# Mutational analysis of a minibinder against Conserved domain protein

Target, Conserved domain protein: MATVILSRGALSVVAKEYYQKLDKTQEHLFAYIYHLDKGDEEQARQAFNEFIENGDLATKTRQIFLQKYREWEQWQSTQRSKQL

Starting binder: LSKSFYKQVRRAIRLIKMIAPIMQKENPGPNPVAEVKTPNGRIFKIEVYLDKNGNIVYKAYEVVDGKEILSNTIISDDLKELFKLLIEKIEKDQ

Predicted complex (target, then binder):
């Protein structure tokens, strides 16, 4: 059966991207609260949109990582079984 | 080649294109990104690296008994093109 498996290094970068999207999500949430308290309506709206967008990106990145990590893990398990 | 494999290829292209700039920024040397195993057991490794102008380039090469097979090497700055050529090579051997 033909397969495409990401390298461990590639998986590590996907995991780092997930973490960075989480950081951005939190950053924009705090910016939203800050601008809301200041009455800066346009800046609060922009921060809220960024919060939503980065949250969606983080969720998608996490889903991709879990899928590819499971494929990589199964591939490694198959290789170990053949060596026994 | 199965429908499942082509889905894996499409997903791999999206992921590798997303992470390749990040990998090369963190480590500009050649970086492994993926492996392709064929139905008849052939193994192709895919790497990303920077050319002399700093542009992202992909390389696919076959490995047999731990050795890179130079005549089966594919190099392209277009990952979709690289996978297309790789698939054509795999299909000719079936």
């Amino acid at each position: 059966m033909a397969t495409v498996i990401l390298s461990r290094g590639a998986l590590s970068v996907v995991a780092k991207e997930y973490y960075q999207k989480l950081d951005k999500t939190q950053e924009h949430l705090f910016a939203y609260i800050y601008h809301l308290d200041k009455g800066d309506e346009e800046q609060a709206r922009q921060a809220f949109n960024e919060f939503i967008e980065n949250g969606d990106l983080a969720t998608k990145t996490r889903q991709i990582f879990l899928q590819k990590y499971r494929e990589w893990e199964q591939w490694q398990s198959t290789q170990r079984s053949k060596q026994l | 080649l199965s429908k499942s494999f082509y889905k894996q290829v499409r997903r791999a292209i999206r992921l590798i294109k997303m992470i390749a700039p990040i990998m090369q920024k963190e480590n500009p040397g050649p970086n492994p990104v993926a492996e392709v195993k064929t139905p008849n057991g052939r193994i192709f490794k895919i790497e990303v690296y920077l050319d002399k102008n700093g542009n992202i380039v992909y390389k696919a090469y076959e490995v047999v008994d731990g050795k890179e097979i130079l005549s089966n090497t594919i190099i392209s700055d277009d990952l979709k093109e690289l996978f297309k050529l790789l698939i054509e090579k795999i299909e000719k051997d079936q």

All structures and effects described here are computed predictions, and none has been confirmed by experiment.

## 1. A12R/P39L

A12R/P39L is predicted to be strongly detrimental to binding relative to the baseline, the best design so far, which here is the starting binder. In the baseline, binder A12 on the first helix only grazes target V4, and loop residue P39 rests against target A2. The mutant has no reliable pose. A long, charged arginine may fit poorly beside V4, but its effect cannot be separated from the loss of proline.

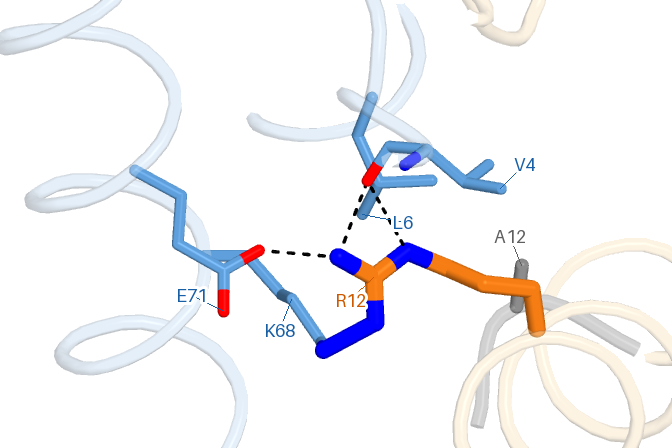
A12R with target V4, L6, K68 and E71, showing the old side chain in gray, the new one in orange and target residues in blue. Each close-up shows one of several predicted models, with close polar atoms joined by dashes; the discussion ignores those that don't recur across predictions.

## 2. Q8K/P39K

Grafting Q8K/P39K onto the baseline leaves its predicted grip essentially unchanged. Binder Q8, on the first helix, packs against target V4 and hydrogen-bonds to its backbone, whereas K8 bonds to target T3 instead. K39 only brushes target M1 and A2, giving up the proline's packing. The two mutations may each be neutral or may offset one another, and neither is kept.

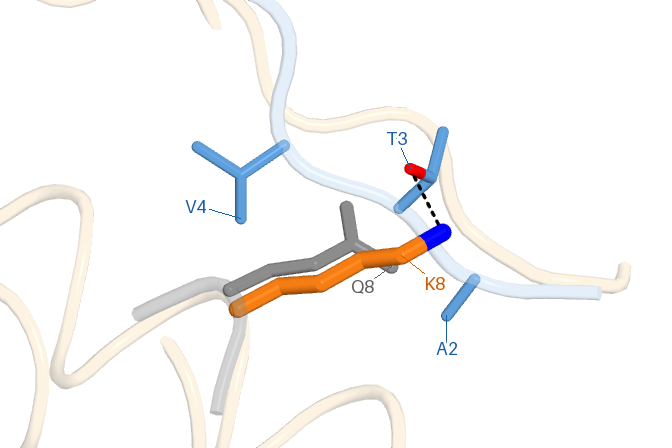
Q8K with target A2, T3 and V4.

## 3. R11Q/I19V

Predicted binding strength for R11Q/I19V is higher than for the baseline. On the first helix, binder R11 hardly reaches target Q67 and K68, while Q11 hydrogen-bonds to both and packs against K68. A neutral amide plausibly suits this lysine better than another positive charge does.

The smaller V19 keeps the isoleucine's contacts with target A10, V13 and V14. Nearby, binder M18 gains packing on target V14, and binder M23 trades target V13 for G9. Neither mutation can be credited alone, and both enter the baseline.

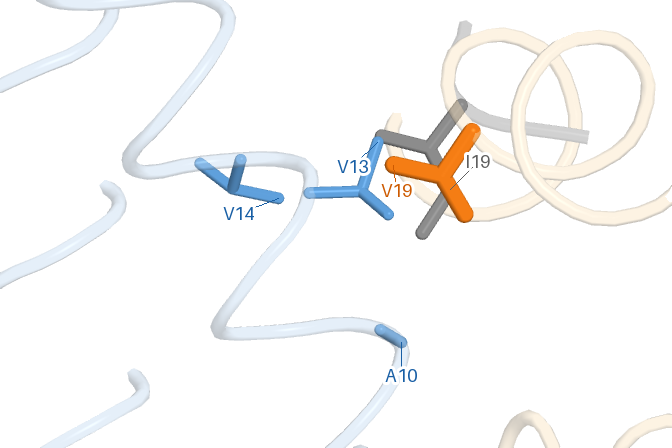
I19V with target A10, V13 and V14.

## 4. I16M/M23F

The binder bearing I16M/M23F is predicted to engage the target less tightly than the baseline does. Binder I16, on the first helix, packs against target L6, a contact that methionine largely loses. Farther along, F23 keeps the contacts of M23 with target G9 and A10 and adds V13, while binder A12 gains target V4. Poorer packing on L6 could outweigh these additions, although the rigid phenyl ring may also be responsible.

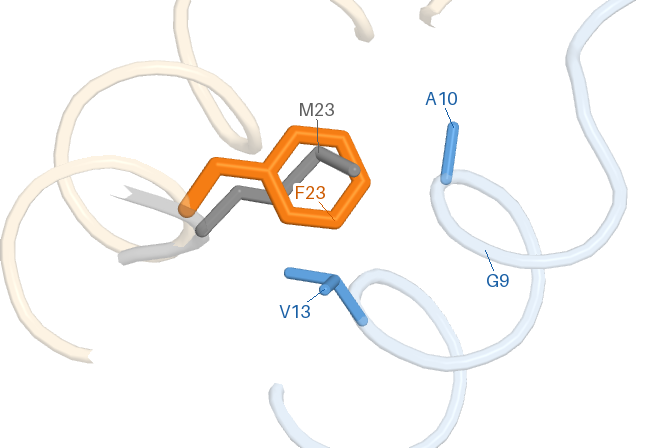
M23F with target G9, A10 and V13.

## 5. L15M

With L15M included, the binder is expected to track the baseline closely. Binder L15 projects from the first helix into a largely nonpolar patch formed by target L6, V14, I64 and K68. Methionine keeps all of these but K68. Binder Q11 also loses its hydrogen bond to that lysine, while binder Q8 gains a backbone hydrogen bond with it. A flexible hydrophobic side chain of similar size appears acceptable, but L15 stays.

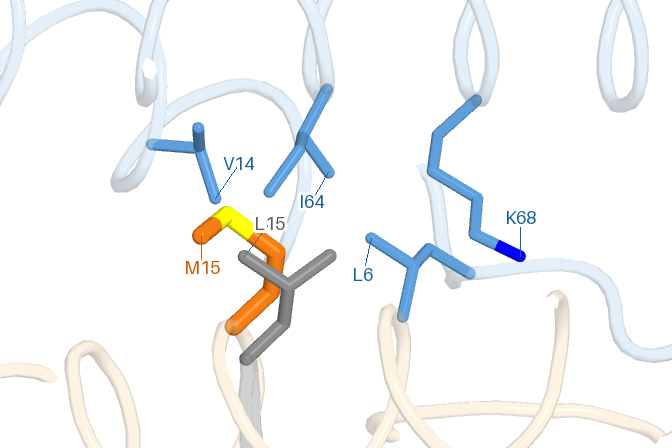
L15M with target L6, V14, I64 and K68.

## 6. Q11H

Relative to the baseline, Q11H is predicted to be detrimental to binding. Histidine packs against target I64 and Q67 but loses the glutamine's hydrogen bonds to Q67 and K68. Binder Q8 and R14 gain packing on target E71 and I64, respectively, and binder M23 loses target G9. The added packing apparently cannot replace the polar contacts, which a flexible amide may reach more easily than a ring.

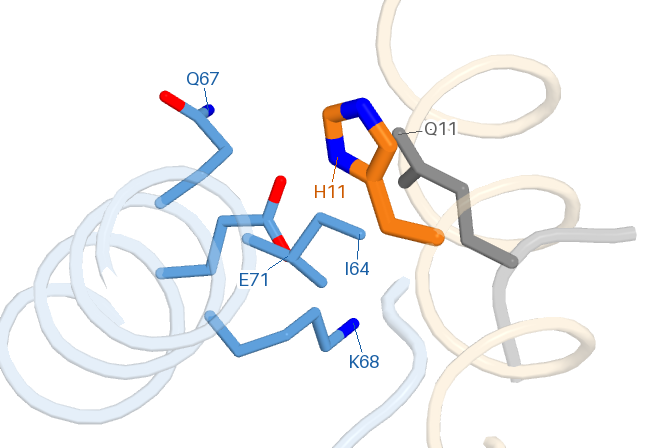
Q11H with target I64, Q67, K68 and E71.

## 7. F83W

Adding F83W to the baseline makes little difference to its modelled grip. Binder position 83 lies on the second helix, and either aromatic side chain packs against target V4. With tryptophan, binder I16 loses target L6 and binder V36 loses target V4, suggesting a small rearrangement around the larger ring. The extra bulk brings no advantage, so F83 remains.

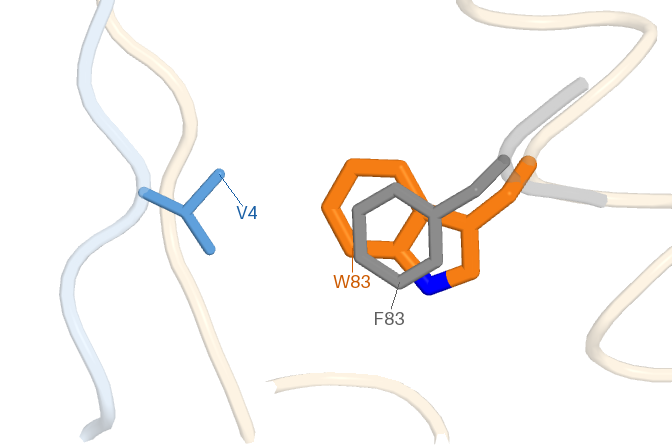
F83W with target V4.

## 8. L15R

Computed binding strength for L15R is far lower than for the baseline. No dependable pose emerges once arginine replaces the leucine that contacts target L6, V14, I64 and K68. The likely cause is a positive charge forced into nonpolar surroundings next to a lysine. Together with the tolerance of methionine, this points to a need for hydrophobic character at binder position 15.

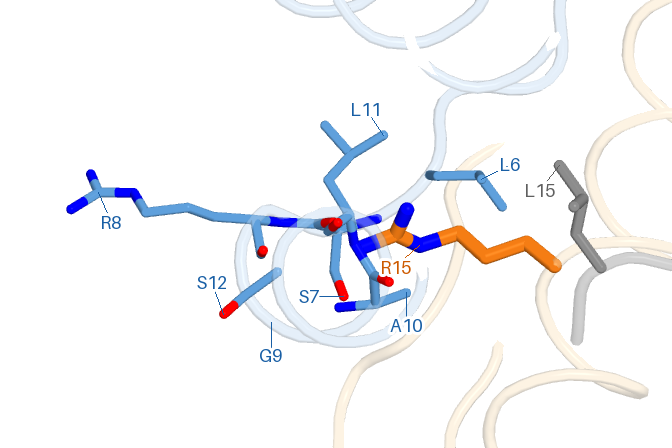
L15R, with the variant laid onto the earlier design's pose, beside target L6, S7, R8, G9, A10, L11 and S12.

## 9. L15F/A34E

The binder carrying L15F/A34E is modelled as engaging the target much less tightly than the baseline does. Binder A34, on the first strand, packs against target L6, as L15 does from the helix. The mutant cannot be placed with confidence. Phenylalanine may crowd the leucine's site, and glutamate would bring a charge against a hydrophobic residue, so either mutation could account for the loss.

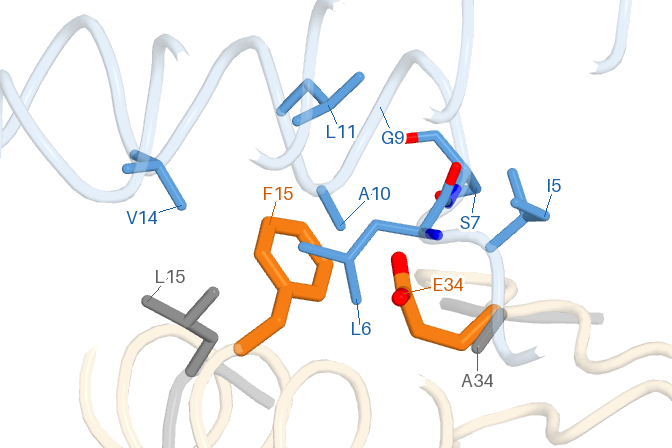
L15F/A34E, with the variant laid onto the earlier design's pose, beside target I5, L6, S7, G9, A10, L11 and V14.

## 10. V33S

With V33S present, the binder is expected to underperform the baseline by a wide margin. Binder V33 belongs to the first strand and forms a backbone-to-backbone hydrogen bond with target S7. Serine could in principle make the same bond, yet the mutant's pose is uncertain. Valine's branched, nonpolar side chain favors extended strands and may hold this segment in shape for pairing with the target.

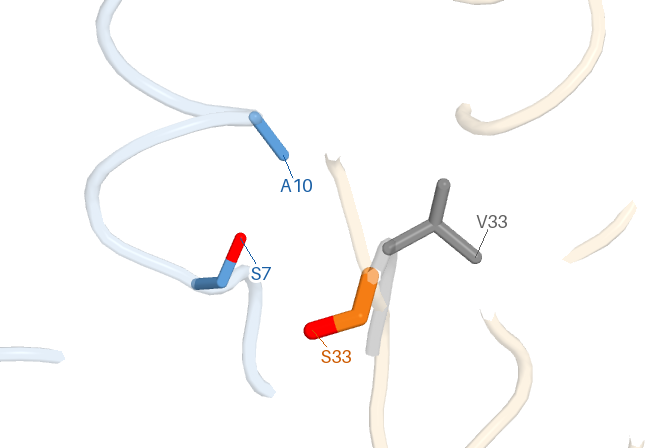
V33S with target S7 and A10.

## 11. L15F/M18H

L15F/M18H is likely, by prediction, to be highly detrimental to binding compared with the baseline. Binder M18 sits one helical turn from L15 and packs against target V14 and E17. No trustworthy pose results, so the new contacts are unknown. Histidine is more polar and less flexible than methionine and may cover V14 poorly, while phenylalanine may again be too bulky.

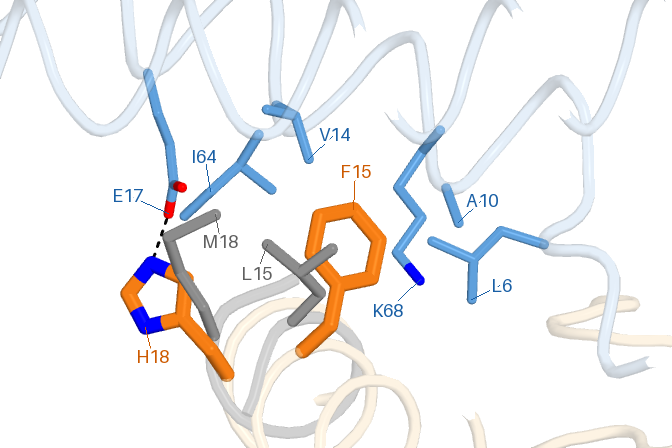
L15F/M18H with target L6, A10, V14, E17, I64 and K68.

## 12. L15F/A34V

Introducing L15F/A34V into the baseline greatly loosens its predicted grip. Both binder side chains normally touch target L6, and enlarging them leaves the placement unresolved even though both stay hydrophobic. The same result has now followed L15F with three different partner mutations. This makes the aromatic ring the leading suspect, although no mutant tests it alone and valine at position 34 may add crowding.

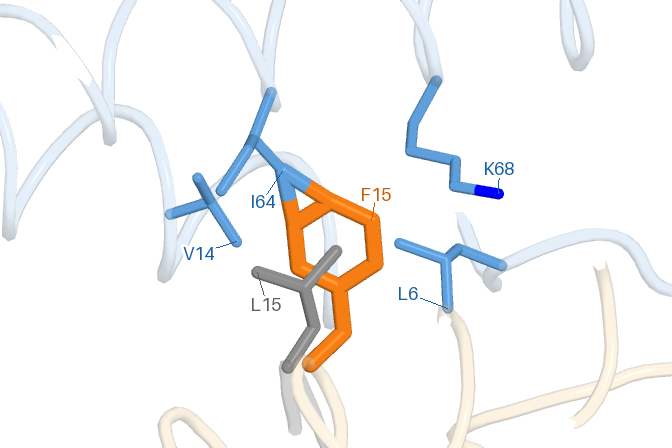
L15F with target L6, V14, I64 and K68.

## 13. K37S

Binding strength for K37S is computed to be higher than for the baseline. Binder K37, on the first strand, pairs through its backbone with target T3 and packs against target W75, but its charge lies close to target K82. Serine preserves the backbone bond and the W75 contact while removing that charge. Relief of repulsion is the simplest explanation, and K37S joins the baseline.

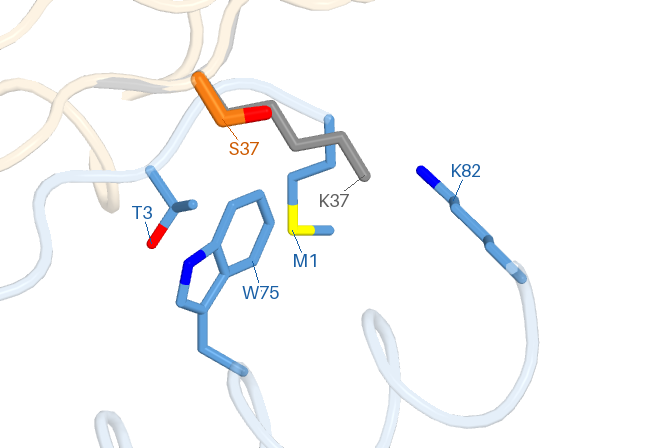
K37S with target M1, T3, W75 and K82.

## 14. Q11R/E35M

In the prediction, the binder bearing Q11R/E35M holds the target far less tightly than the baseline does. Restoring arginine at binder position 11 removes the hydrogen bonds to target Q67 and K68 and the packing on I64 and K68, leaving only packing on Q67. On the first strand, M35 keeps the backbone bond to target I5 and packs against target W75, but loses the glutamate's hydrogen bond to W75.

Binder A12 and P39 gain target V4 and M1, respectively, while binder V36 loses V4. The lost hydrogen bonds probably matter, though the share of each mutation is unknown.

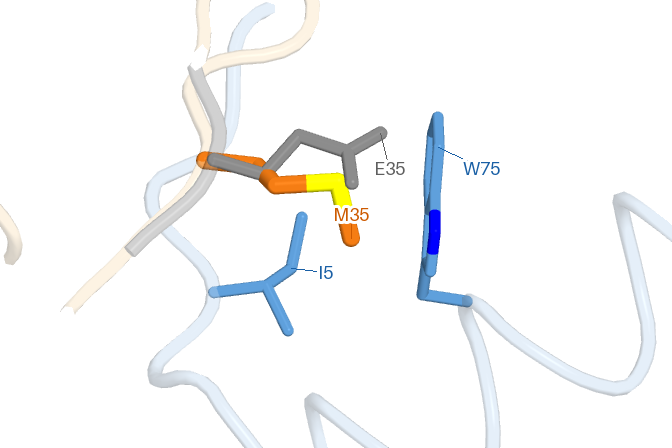
E35M with target I5 and W75.

## 15. Q8W/M23H

With Q8W/M23H in place, the binder is predicted to fall well short of the baseline. Binder Q8 packs against and hydrogen-bonds to target T3 and V4, and binder M23 lies against target G9 and A10. The mutant yields no convincing pose. Tryptophan may be too large beside the target strand, and histidine may suit the nonpolar helix surface poorly, but the effects are not separable.

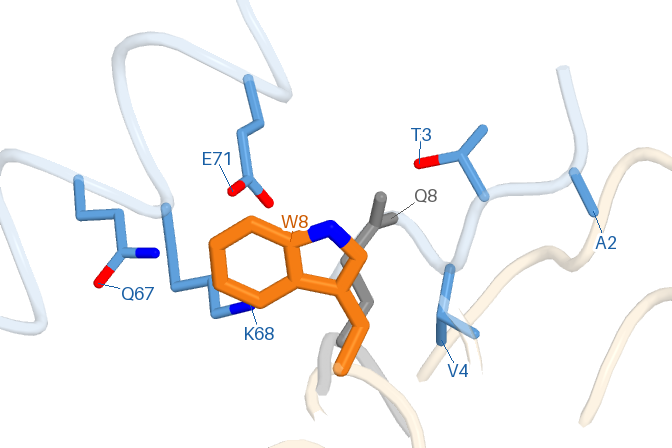
Q8W with target A2, T3, V4, Q67, K68 and E71.

## 16. Q8K/D77T

Against the baseline, Q8K/D77T is predicted to be beneficial for binding. Binder K8 keeps the hydrogen bond to target T3 but gives up the glutamine's packing and its bond to the V4 backbone. Binder position 77, in a loop, makes no stable target contact as either aspartate or threonine. The contacts therefore do not explain the gain. Q8K was earlier part of a neutral pair on a different baseline, so its own contribution remains open. Both mutations are carried forward.

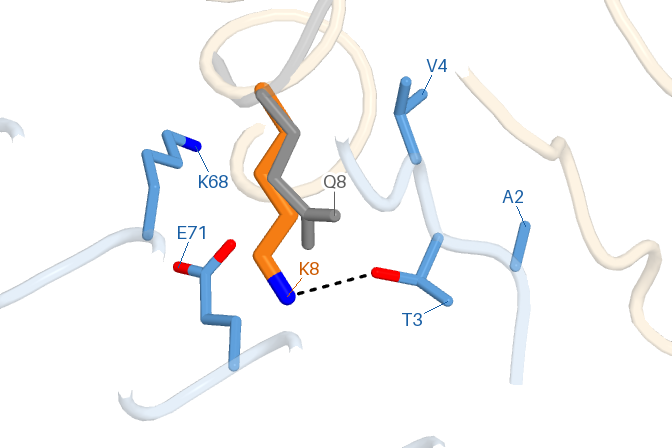
Q8K with target A2, T3, V4, K68 and E71.

## 17. A12V/S37Y

Grafting A12V/S37Y onto the baseline leaves its computed grip about the same. Binder V12 packs against target V4 and L6, where alanine only skims V4. Y37 retains the backbone bond to target T3 and the W75 contact, adding packing on T3 and I5 and a hydrogen bond to W75. Like serine, it carries no charge to oppose target K82.

However, binder F5 loses target V4, binder I16 loses target L6, and binder E35 loses its bond to W75. The larger side chains seem to take over their neighbors' contacts, and neither is adopted.

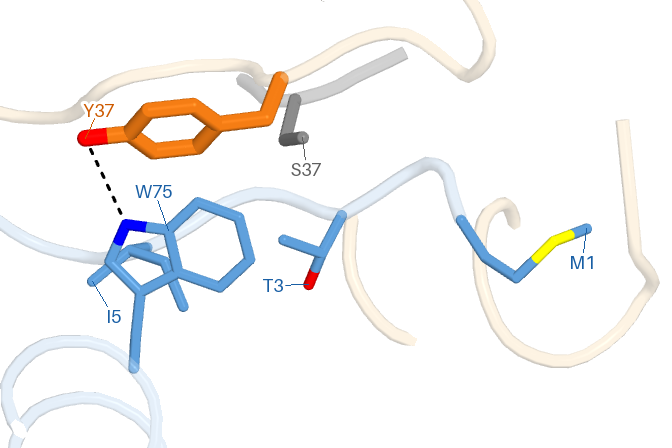
S37Y with target M1, T3, I5 and W75.

## 18. F5Q

Modelled binding strength for F5Q is much lower than for the baseline. Binder F5, near the start of the first helix, covers target A2, T3 and V4, whereas glutamine packs only against target M1. Binder K8 loses its bond to T3, binder P39 shifts from target A2 to M1, and binder A12 gains target V4. The phenyl ring probably holds the target's N-terminal segment in place with a broad nonpolar face that glutamine lacks.

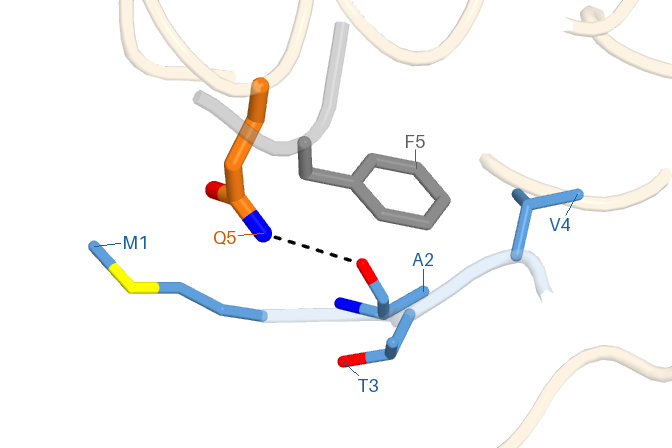
F5Q with target M1, A2, T3 and V4.

## 19. E26P/V33A

The binder bearing E26P/V33A is expected to engage the target far less tightly than the baseline does. Proline removes the salt bridge from binder E26 to target K16, makes no lasting contact of its own and may distort the end of the first helix. A33 loses the backbone bond to target S7 and only grazes target I5. Binder I16, I22 and F83 also lose target L6, E17 and V4, respectively. The result is consistent with the sensitivity seen for V33S, but E26P could contribute as well.

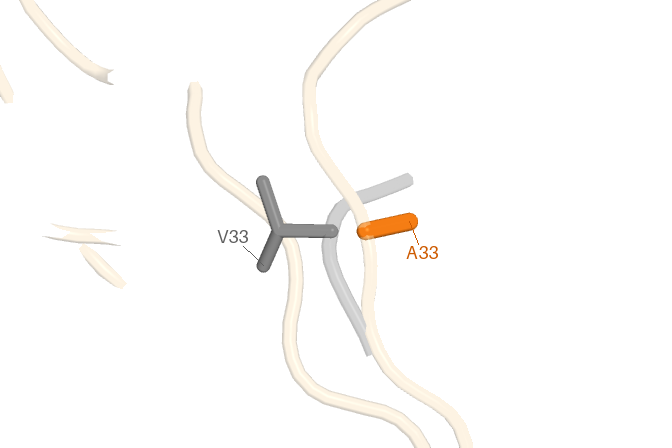
V33A, with the old binder laid onto the new pose and no target residue close enough to be drawn.

## Final design and interface preferences

The best design is mutant 16, which differs from the start by Q8K/R11Q/I19V/K37S/D77T. Its predicted binding is far stronger than that of the starting binder, and its interface is modelled with confidence.

Final binder: LSKSFYKKVRQAIRLIKMVAPIMQKENPGPNPVAEVSTPNGRIFKIEVYLDKNGNIVYKAYEVVDGKEILSNTIISTDLKELFKLLIEKIEKDQ

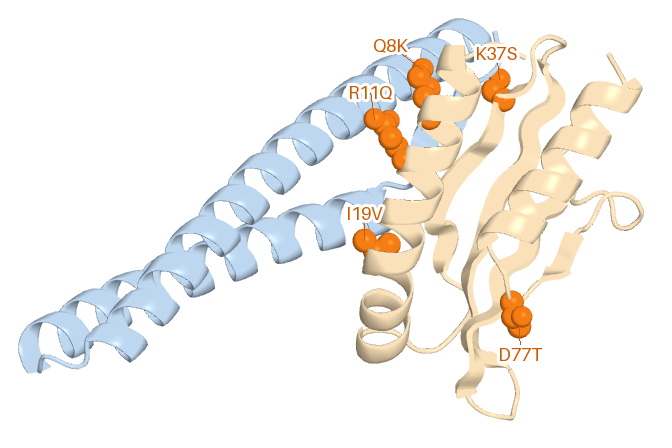
The final complex, with the target in pale blue, the binder in pale orange and side chains that differ from the start as orange spheres.

The predictions favor a binder that pairs a strand with the target's N-terminal segment and lays a largely hydrophobic helix alongside it. On the strand, binder V33, E35 and S37 form backbone bonds with target S7, I5 and T3. Valine is preferred to serine at position 33, and an uncharged residue to lysine at position 37, near target K82. E35 adds a hydrogen bond to target W75, although its value is not tested alone.

On the helix, the predictions favor phenylalanine at position 5 over target A2, T3 and V4, and leucine or methionine at position 15 against target L6 and I64. Glutamine is preferred at position 11, where it bonds to target Q67 and K68. Binder I16, M18, V19, I22 and M23 extend the packing across target L6 and the helix from G9 to E17, and binder E26 pairs with target K16. Binder F83 covers target V4, and tryptophan serves about equally there.

The clearest choices to avoid are glutamine at binder position 5, histidine at 11, arginine at 15, serine at 33 and lysine at 37. Phenylalanine at 15, arginine at 11 and rings at 23 are also suspect, though that evidence comes only from paired mutations. Overall, the predictions favor well-fitted hydrophobic side chains, preserved hydrogen bonds and the removal of like charges over added bulk.